# Tuning a nanobody against a Mor domain protein

The target was a Mor transcription activator domain-containing protein from Alphaproteobacteria, possibly just one domain of it, and the binder was a nanobody. Every structure and every effect on binding described here came from computation, not from experiment.

Target sequence: MTAHPLDGVPASLIDVAETLGLRVALKLLQEYAGIEVPVPKHPDETHPFIRALGREDGYALCRMLGGNAIYVPNRKKGAKSDVLALQAVGKNREEIARILGISQRHVRRVANQDKPRQGDLFGT

Starting nanobody: EVQLLESGGGEVQPGGSLRLSCAASGFTIRNYMMSWYRQAPGKQREWVSIIWGATFTGYAESVKGRFTISRDNAKNTLYLQMSSLRAEDTAVYYCARLLPDAGSYVDPNNVEYWGQGTLVTVKP

Computed backbone of the complex, before any changes:
């Protein structure tokens, strides 16, 4: 089996991920999990979408979905799913860390969560 | 029925601190842009602070570094911690729920529900 870039993206965010990029969809999941997010038609520079996503992506989201709401589901899987999705689209550890706002060490740790830790077997 | 009930106002010396509370009922505050506004005698009602989503907060320049907005989702309660209070902070403070699709959170015309207000007086 191969991981598809959008396997971790809920159905309600697929159009966002395809149109504006996986980064935008993952930021919405991180910030608004479990709520229905209304999208303004006429945001200004103070609006949280502009502040959180940046000018280009924030205004693009509002042009795409203004006057509508996006349901953002609760996250069943967290940083590991995000890291795997970004790896599937070719991002390296440094890029993933920057996109997700976490350290490169944390990216590595999360990507390896299923592996036994050194020392778990009583022996070095 | 939506209700917003502020408390915690009172008289305080310059440099003092107060914590305002806003108990919300009829809706879940986690799902909405929630703000504090204030109105000094003879002035227009002005935006003070906003909270939305998992991490987004914003502050008017005049209170930045002195006021902290927070909420307790389990108690469905919004807070404003005020410190280093000055005479110009004297005002009636209002808890507010913004229209779901508000494009700007500094415009009081985008407020859907107002609380009754709580008076903060910073004595000379």

Residues are numbered sequentially along each chain, not by an antibody scheme. The site on the target included helix residues Glu31, Tyr32, Pro48 and Arg51, a strand carrying Ile35 and Pro38, and a loop carrying Asp44, Thr46 and His47. The nanobody met the strand with its first binding loop (CDR1), the helices with CDR2, and both strand and loop with CDR3. Each trial began from the best design so far, called the current lead.

## 1. Position 30

Changing arginine 30 to leucine in CDR1 left predicted binding about the same. Both side chains rested against target Ile35, but leucine could not keep arginine's hydrogen bond to the backbone of target Ala33. Binder Met33 also lost contact with target Pro48. Neither loss appeared costly, and the starting design remained the current lead.

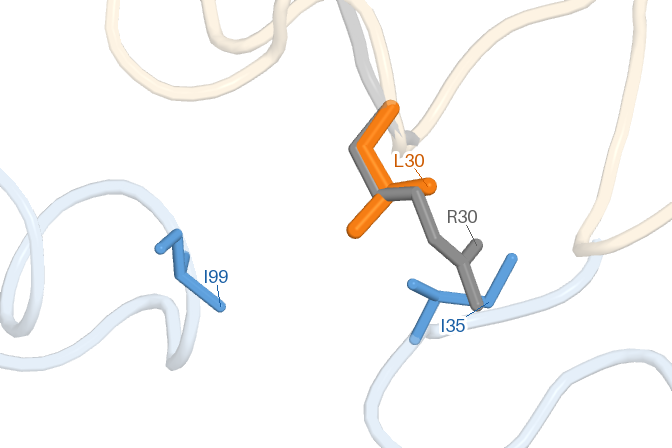
Arginine 30 (gray) to leucine (orange), with target Ile35 and Ile99 in blue and the old binder overlaid on the new pose. The close-ups each come from a single predicted structure, whose polar contacts are dashed; the description keeps to bonds found in a majority of the models.

## 2. Positions 29, 30 and 52

Together, isoleucine 29 to valine, arginine 30 to leucine and tryptophan 52 to tyrosine ranked better, and all three were carried forward. Position 29 had no lasting target contact in either form, while Leu30 lay against target Ile35. In CDR2, tyrosine kept tryptophan's contacts with target Tyr32 and Pro48 but gave up Val37, His47 and Phe49. These contacts did not explain the gain, and no single change could be credited, although Leu30 alone had made little difference.

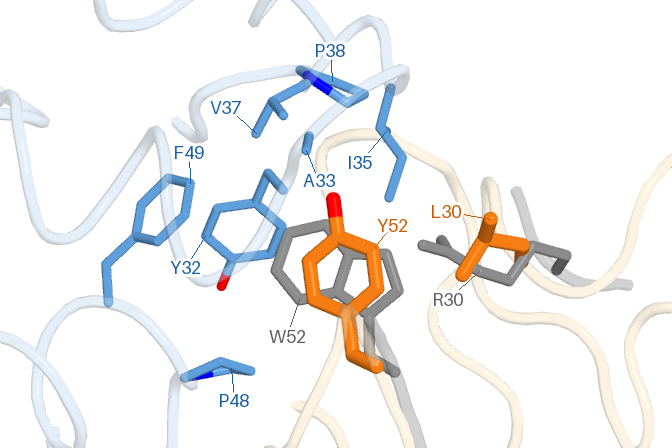
Tryptophan 52 to tyrosine and arginine 30 to leucine, with target residues including Tyr32, Ile35 and Pro48.

## 3. Positions 53, 56 and 101

Combining glycine 53 to aspartate, phenylalanine 56 to tyrosine and aspartate 101 to tyrosine made the design far less likely to bind, by the model. No reliable arrangement of the complex emerged. In the current lead, Gly53 grazed target Glu31, Tyr32 and Ile35, Phe56 lay against target Pro48 and Arg51, and Asp101 brushed target Pro38 and Pro40. An aspartate near Glu31 might have brought crowding and charge repulsion, but the changes were not separated.

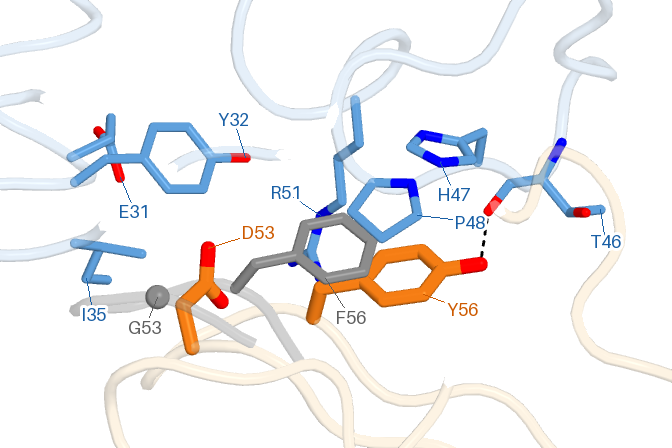
Phenylalanine 56 to tyrosine and glycine 53 to aspartate, with target residues including Glu31, Pro48 and Arg51.

## 4. Position 110

Changing asparagine 110 to lysine hardly moved the ranking and was not kept. Neither residue at this CDR3 position engaged the target consistently, so the added charge probably had nothing to act on.

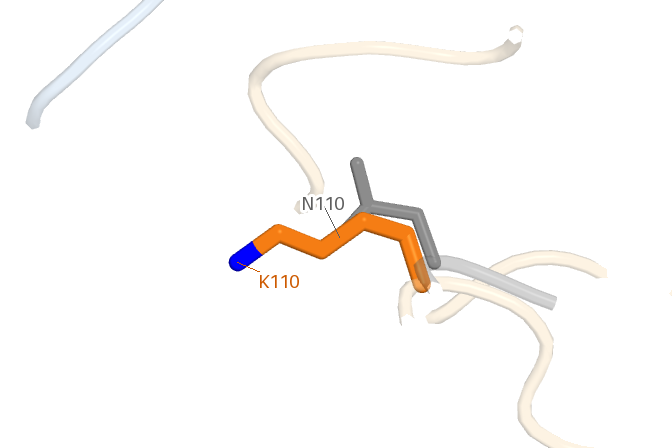
Asparagine 110 to lysine, with no target residue near enough to draw.

## 5. Position 102

The change of alanine 102 to isoleucine in CDR3 was predicted to weaken binding. The residue's backbone hydrogen bond to target His47 survived, but binder Tyr105 no longer rested against that histidine. The bulkier, branched side chain may have shifted the loop, though the contacts offered little explanation.

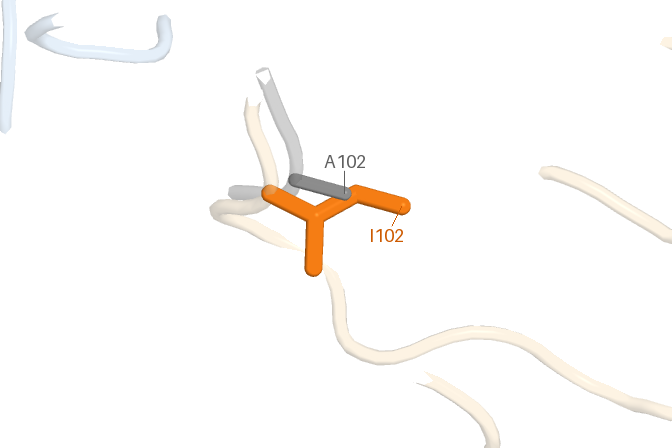
Alanine 102 to isoleucine, with no target residue within drawing range.

## 6. Position 52

With tyrosine 52 changed to glutamate, the design ranked far worse than the current lead. The nanobody could no longer be placed with confidence. Tyrosine's ring had lain against target Tyr32 and Pro48, and this largely nonpolar surface probably could not repay the cost of stripping water from a charged group.

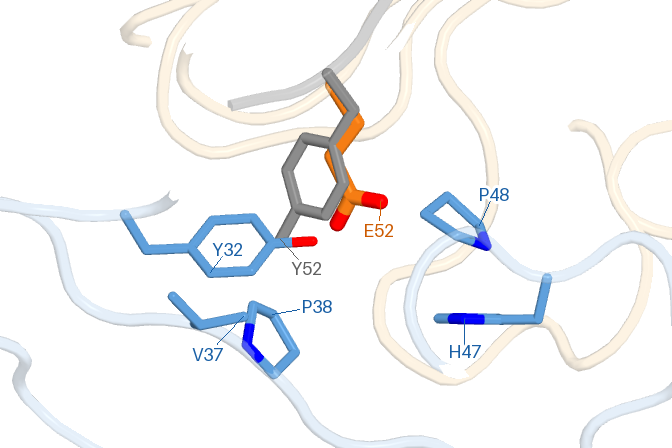
Tyrosine 52 to glutamate, with target Tyr32, Val37, Pro38, His47 and Pro48.

## 7. Position 56

Changing phenylalanine 56 to alanine was predicted to weaken binding greatly, and it left no trustworthy model of the complex. In CDR2, Phe56 had hydrogen-bonded to target Glu31 through its backbone and covered target Pro48 and Arg51. Alanine offered the same backbone groups, which suggested that the missing ring was the problem.

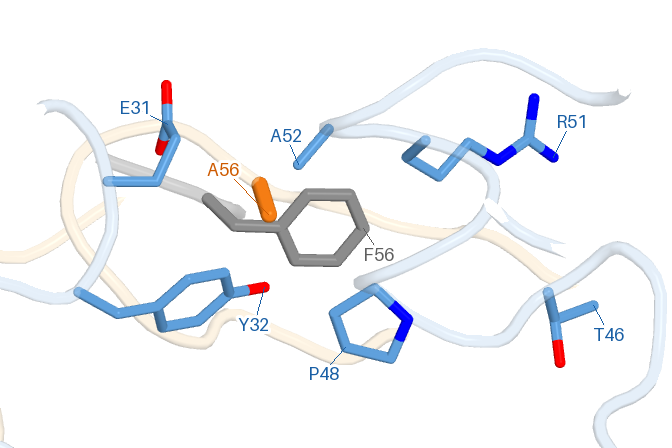
Phenylalanine 56 to alanine, with target residues including Glu31, Pro48 and Arg51.

## 8. Position 58

Changing glycine 58 to asparagine in CDR2 made binding more likely, by the model, and this design became the current lead. Neither residue held a steady contact with the target, but neighbouring binder Thr57 gained a backbone hydrogen bond to target Arg51. Replacing a flexible glycine may have steadied the loop. Binder Tyr105 lost its contact with target His47, as in trial 5, so that loss alone was unlikely to explain the earlier setback.

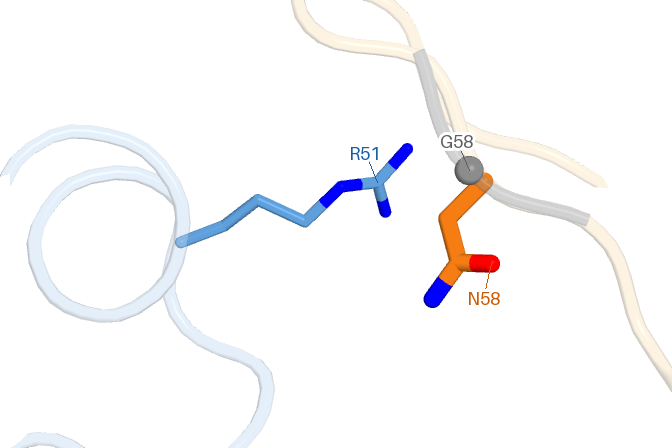
Glycine 58 to asparagine, with target Arg51.

## 9. Positions 31, 55 and 100

A design carrying asparagine 31 to aspartate, threonine 55 to serine and proline 100 to threonine ranked far worse. Yet position 31 still skimmed target Gly34 and Ile35, position 55 still hydrogen-bonded to target Glu31, and position 100 still met target Pro38. Only the bond from binder Thr57 to target Arg51 disappeared. The contacts did not account for so large a drop, and no change could be singled out.

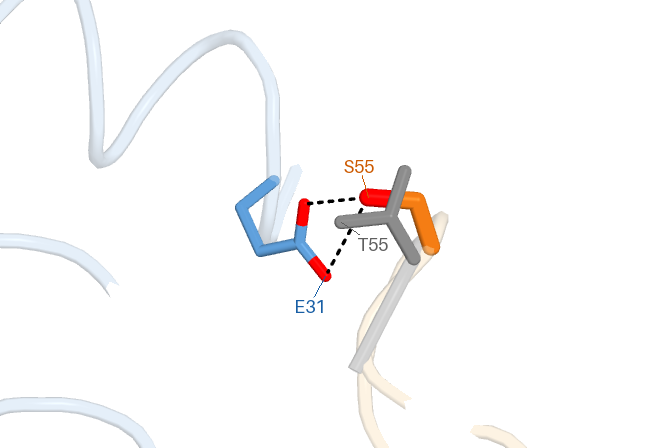
Threonine 55 to serine, with target Glu31.

## 10. Position 99

Changing leucine 99 to lysine had no clear effect on predicted binding, and leucine was retained. Although it lay in CDR3, this position made no persistent target contact with either side chain, which probably explained its tolerance.

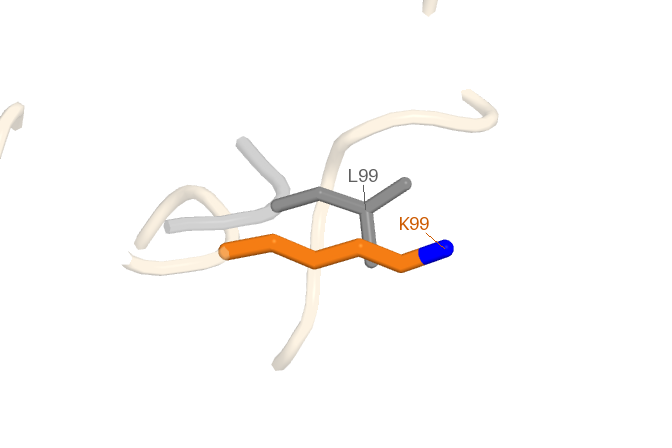
Leucine 99 to lysine, with no target residue close enough to show.

## 11. Position 55

The change of threonine 55 to arginine sharply weakened predicted binding. Threonine had hydrogen-bonded to target Glu31 through both its hydroxyl and its backbone. Arginine formed a salt bridge with Glu31 instead, but came close to the like charge of target Lys27. Binder Ala54 and Phe56 also lost backbone hydrogen bonds to Glu31, and binder Thr57 lost its bond to target Arg51. The salt bridge apparently could not replace a closely fitted network of hydrogen bonds.

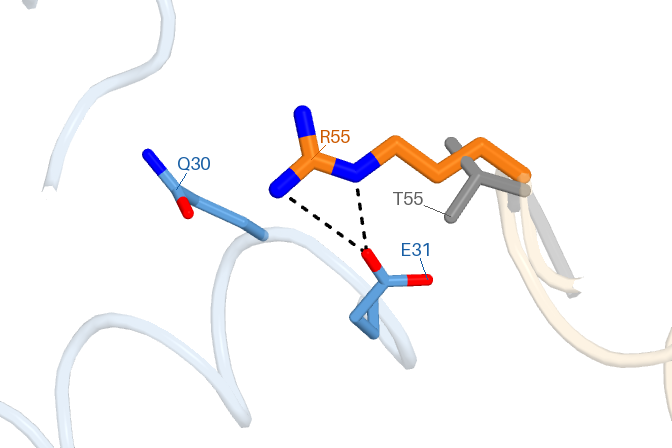
Threonine 55 to arginine, with target Gln30 and Glu31.

## 12. Positions 30, 52 and 53

Leucine 30 to phenylalanine, tyrosine 52 to phenylalanine and glycine 53 to leucine together made binding far less likely, by the model. With no dependable structure, it was unclear what became of the contacts from Leu30 to target Ile35 and from Tyr52 to target Tyr32 and Pro48. As in trial 3, Gly53 had acquired a side chain, hinting that space there was tight, but neither trial isolated it.

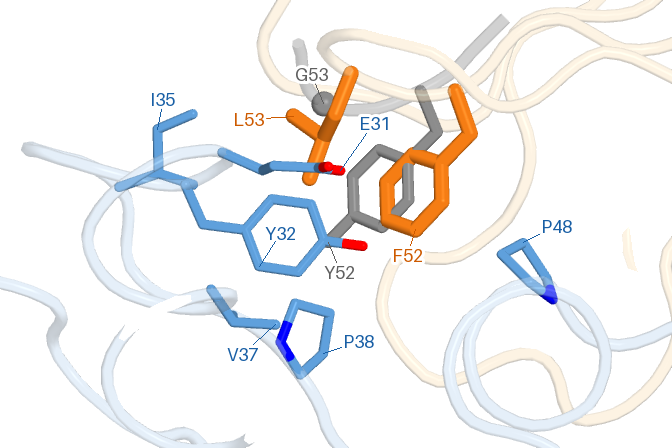
Tyrosine 52 to phenylalanine and glycine 53 to leucine, with target residues including Glu31, Tyr32, Ile35 and Pro48.

## 13. Position 101

Changing aspartate 101 to methionine in CDR3 was predicted to strengthen binding, and it joined the current lead. Aspartate had only brushed target Pro38 and Pro40, whereas methionine settled against target Pro38, Val39, Gly67 and Asn68. Its long, flexible, nonpolar side chain probably covered a surface that the short, charged aspartate had left mostly unused.

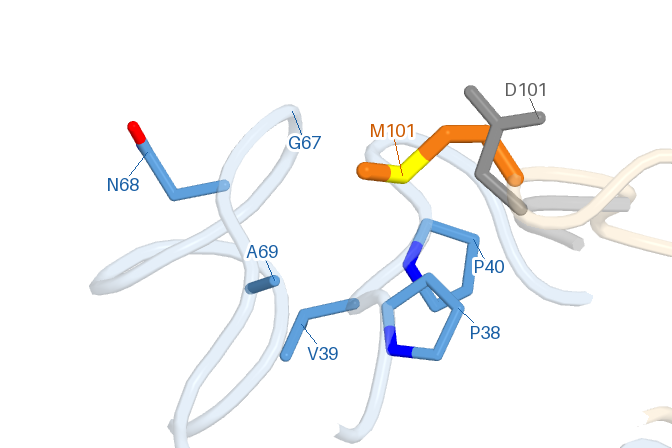
Aspartate 101 to methionine, with target residues including Pro38, Val39, Gly67 and Asn68.

## 14. Position 103

With glycine 103 changed to serine, the design ranked about level with the current lead and was not adopted. The backbone-to-backbone hydrogen bond with target Asp44 persisted, and serine added a bond to the backbone of target His42. However, binder Ser104 lost its own bond to Asp44, so gain and loss may have cancelled.

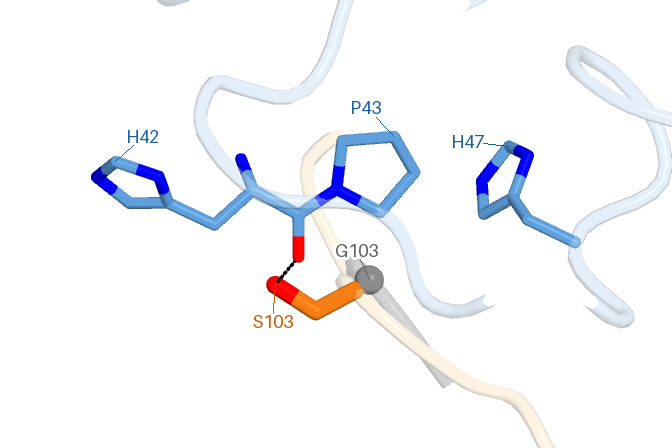
Glycine 103 to serine, with target His42, Pro43 and His47 and the old binder overlaid on the new pose.

## 15. Position 52

Changing tyrosine 52 to arginine left the nanobody far less likely to bind, by the model, and without a credible placement. As with glutamate, a charged group had replaced the ring facing target Tyr32 and Pro48. That surface seemed to suit neither sign of charge.

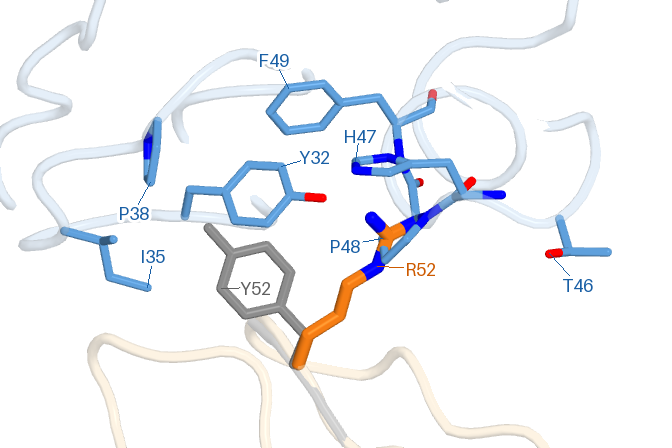
Tyrosine 52 to arginine, overlaid on the earlier design's pose, with target residues including Tyr32, His47 and Pro48.

## 16. Position 52

The change of tyrosine 52 to leucine ranked far worse, and the binding arrangement was again uncertain. Because leucine is nonpolar, hydrophobicity alone appeared insufficient. Target Tyr32 and Pro48 probably favored the reach and flat face of an aromatic ring, which both tryptophan and tyrosine had supplied.

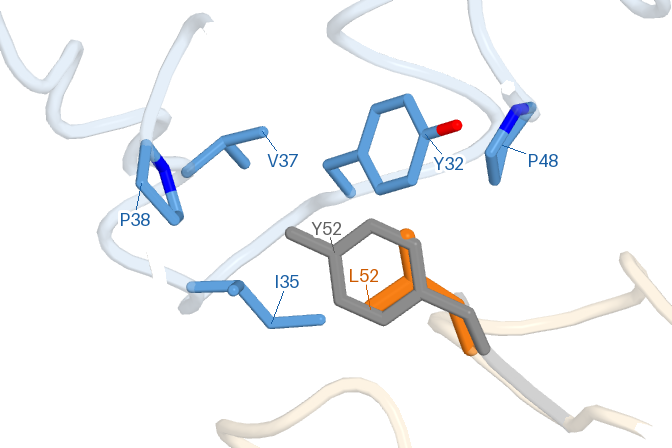
Tyrosine 52 to leucine, with target Tyr32, Ile35, Val37, Pro38 and Pro48.

## 17. Position 56

Changing phenylalanine 56 to glycine was predicted to weaken binding severely. Glycine kept the backbone hydrogen bond to target Glu31 but lost the ring's contacts with target Pro48 and Arg51. Binder Ile50 now met Pro48, while binder Asn58 leaned on Arg51 and bonded to the backbone of target Thr46. These new contacts did not compensate, reinforcing the inference from alanine that the ring mattered.

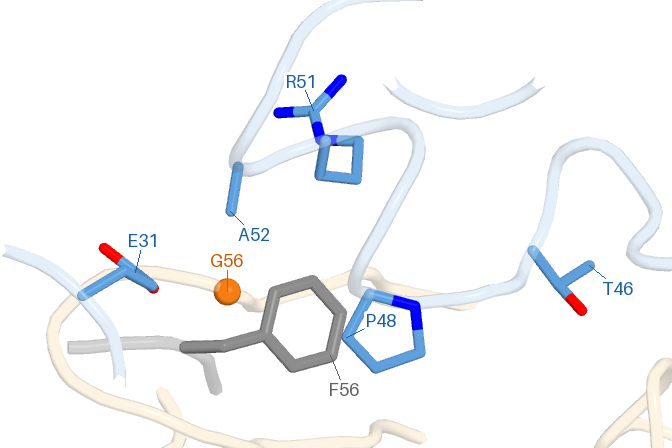
Phenylalanine 56 to glycine, with target Glu31, Thr46, Pro48, Arg51 and Ala52.

## The final design

The best design came from trial 13 and differed from the start by Val29, Leu30, Tyr52, Asn58 and Met101. It ranked far better than the starting nanobody, and its interface was predicted with moderate confidence. The Thr57 bond seen in trial 8 was not among its final contacts, leaving the reason for Asn58's benefit uncertain.

Final nanobody: EVQLLESGGGEVQPGGSLRLSCAASGFTVLNYMMSWYRQAPGKQREWVSIIYGATFTNYAESVKGRFTISRDNAKNTLYLQMSSLRAEDTAVYYCARLLPMAGSYVDPNNVEYWGQGTLVTVKP

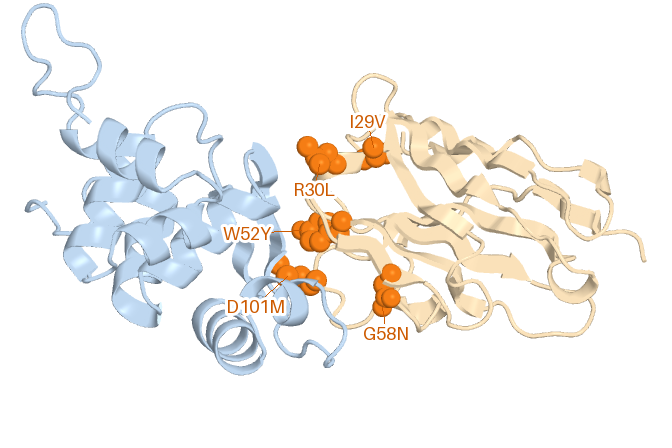
The whole final complex, with the target pale blue, the binder pale orange and side chains that differ from the start as orange spheres.

## What this target wants from a binder

The predictions favored an interface anchored by CDR2, with Tyr52 against target Tyr32 and Pro48, and Phe56 against target Pro48 and Arg51. Beside these rings, the small hydroxyl-bearing Thr55 and the surrounding backbone held target Glu31, while Asn58 seemed to help indirectly.

In CDR3, they favored a long nonpolar side chain, methionine, at position 101, reaching target Pro38, Val39, Gly67 and Asn68. Binder residues 102 to 105 hydrogen-bonded along the target's loop. In CDR1, either leucine or arginine at position 30 served against target Ile35.

The predictions argued against charge or leucine at binder position 52, removing the ring at 56, arginine at 55 and isoleucine at 102. More tentatively, since it was only changed in combination, they favored leaving Gly53 alone.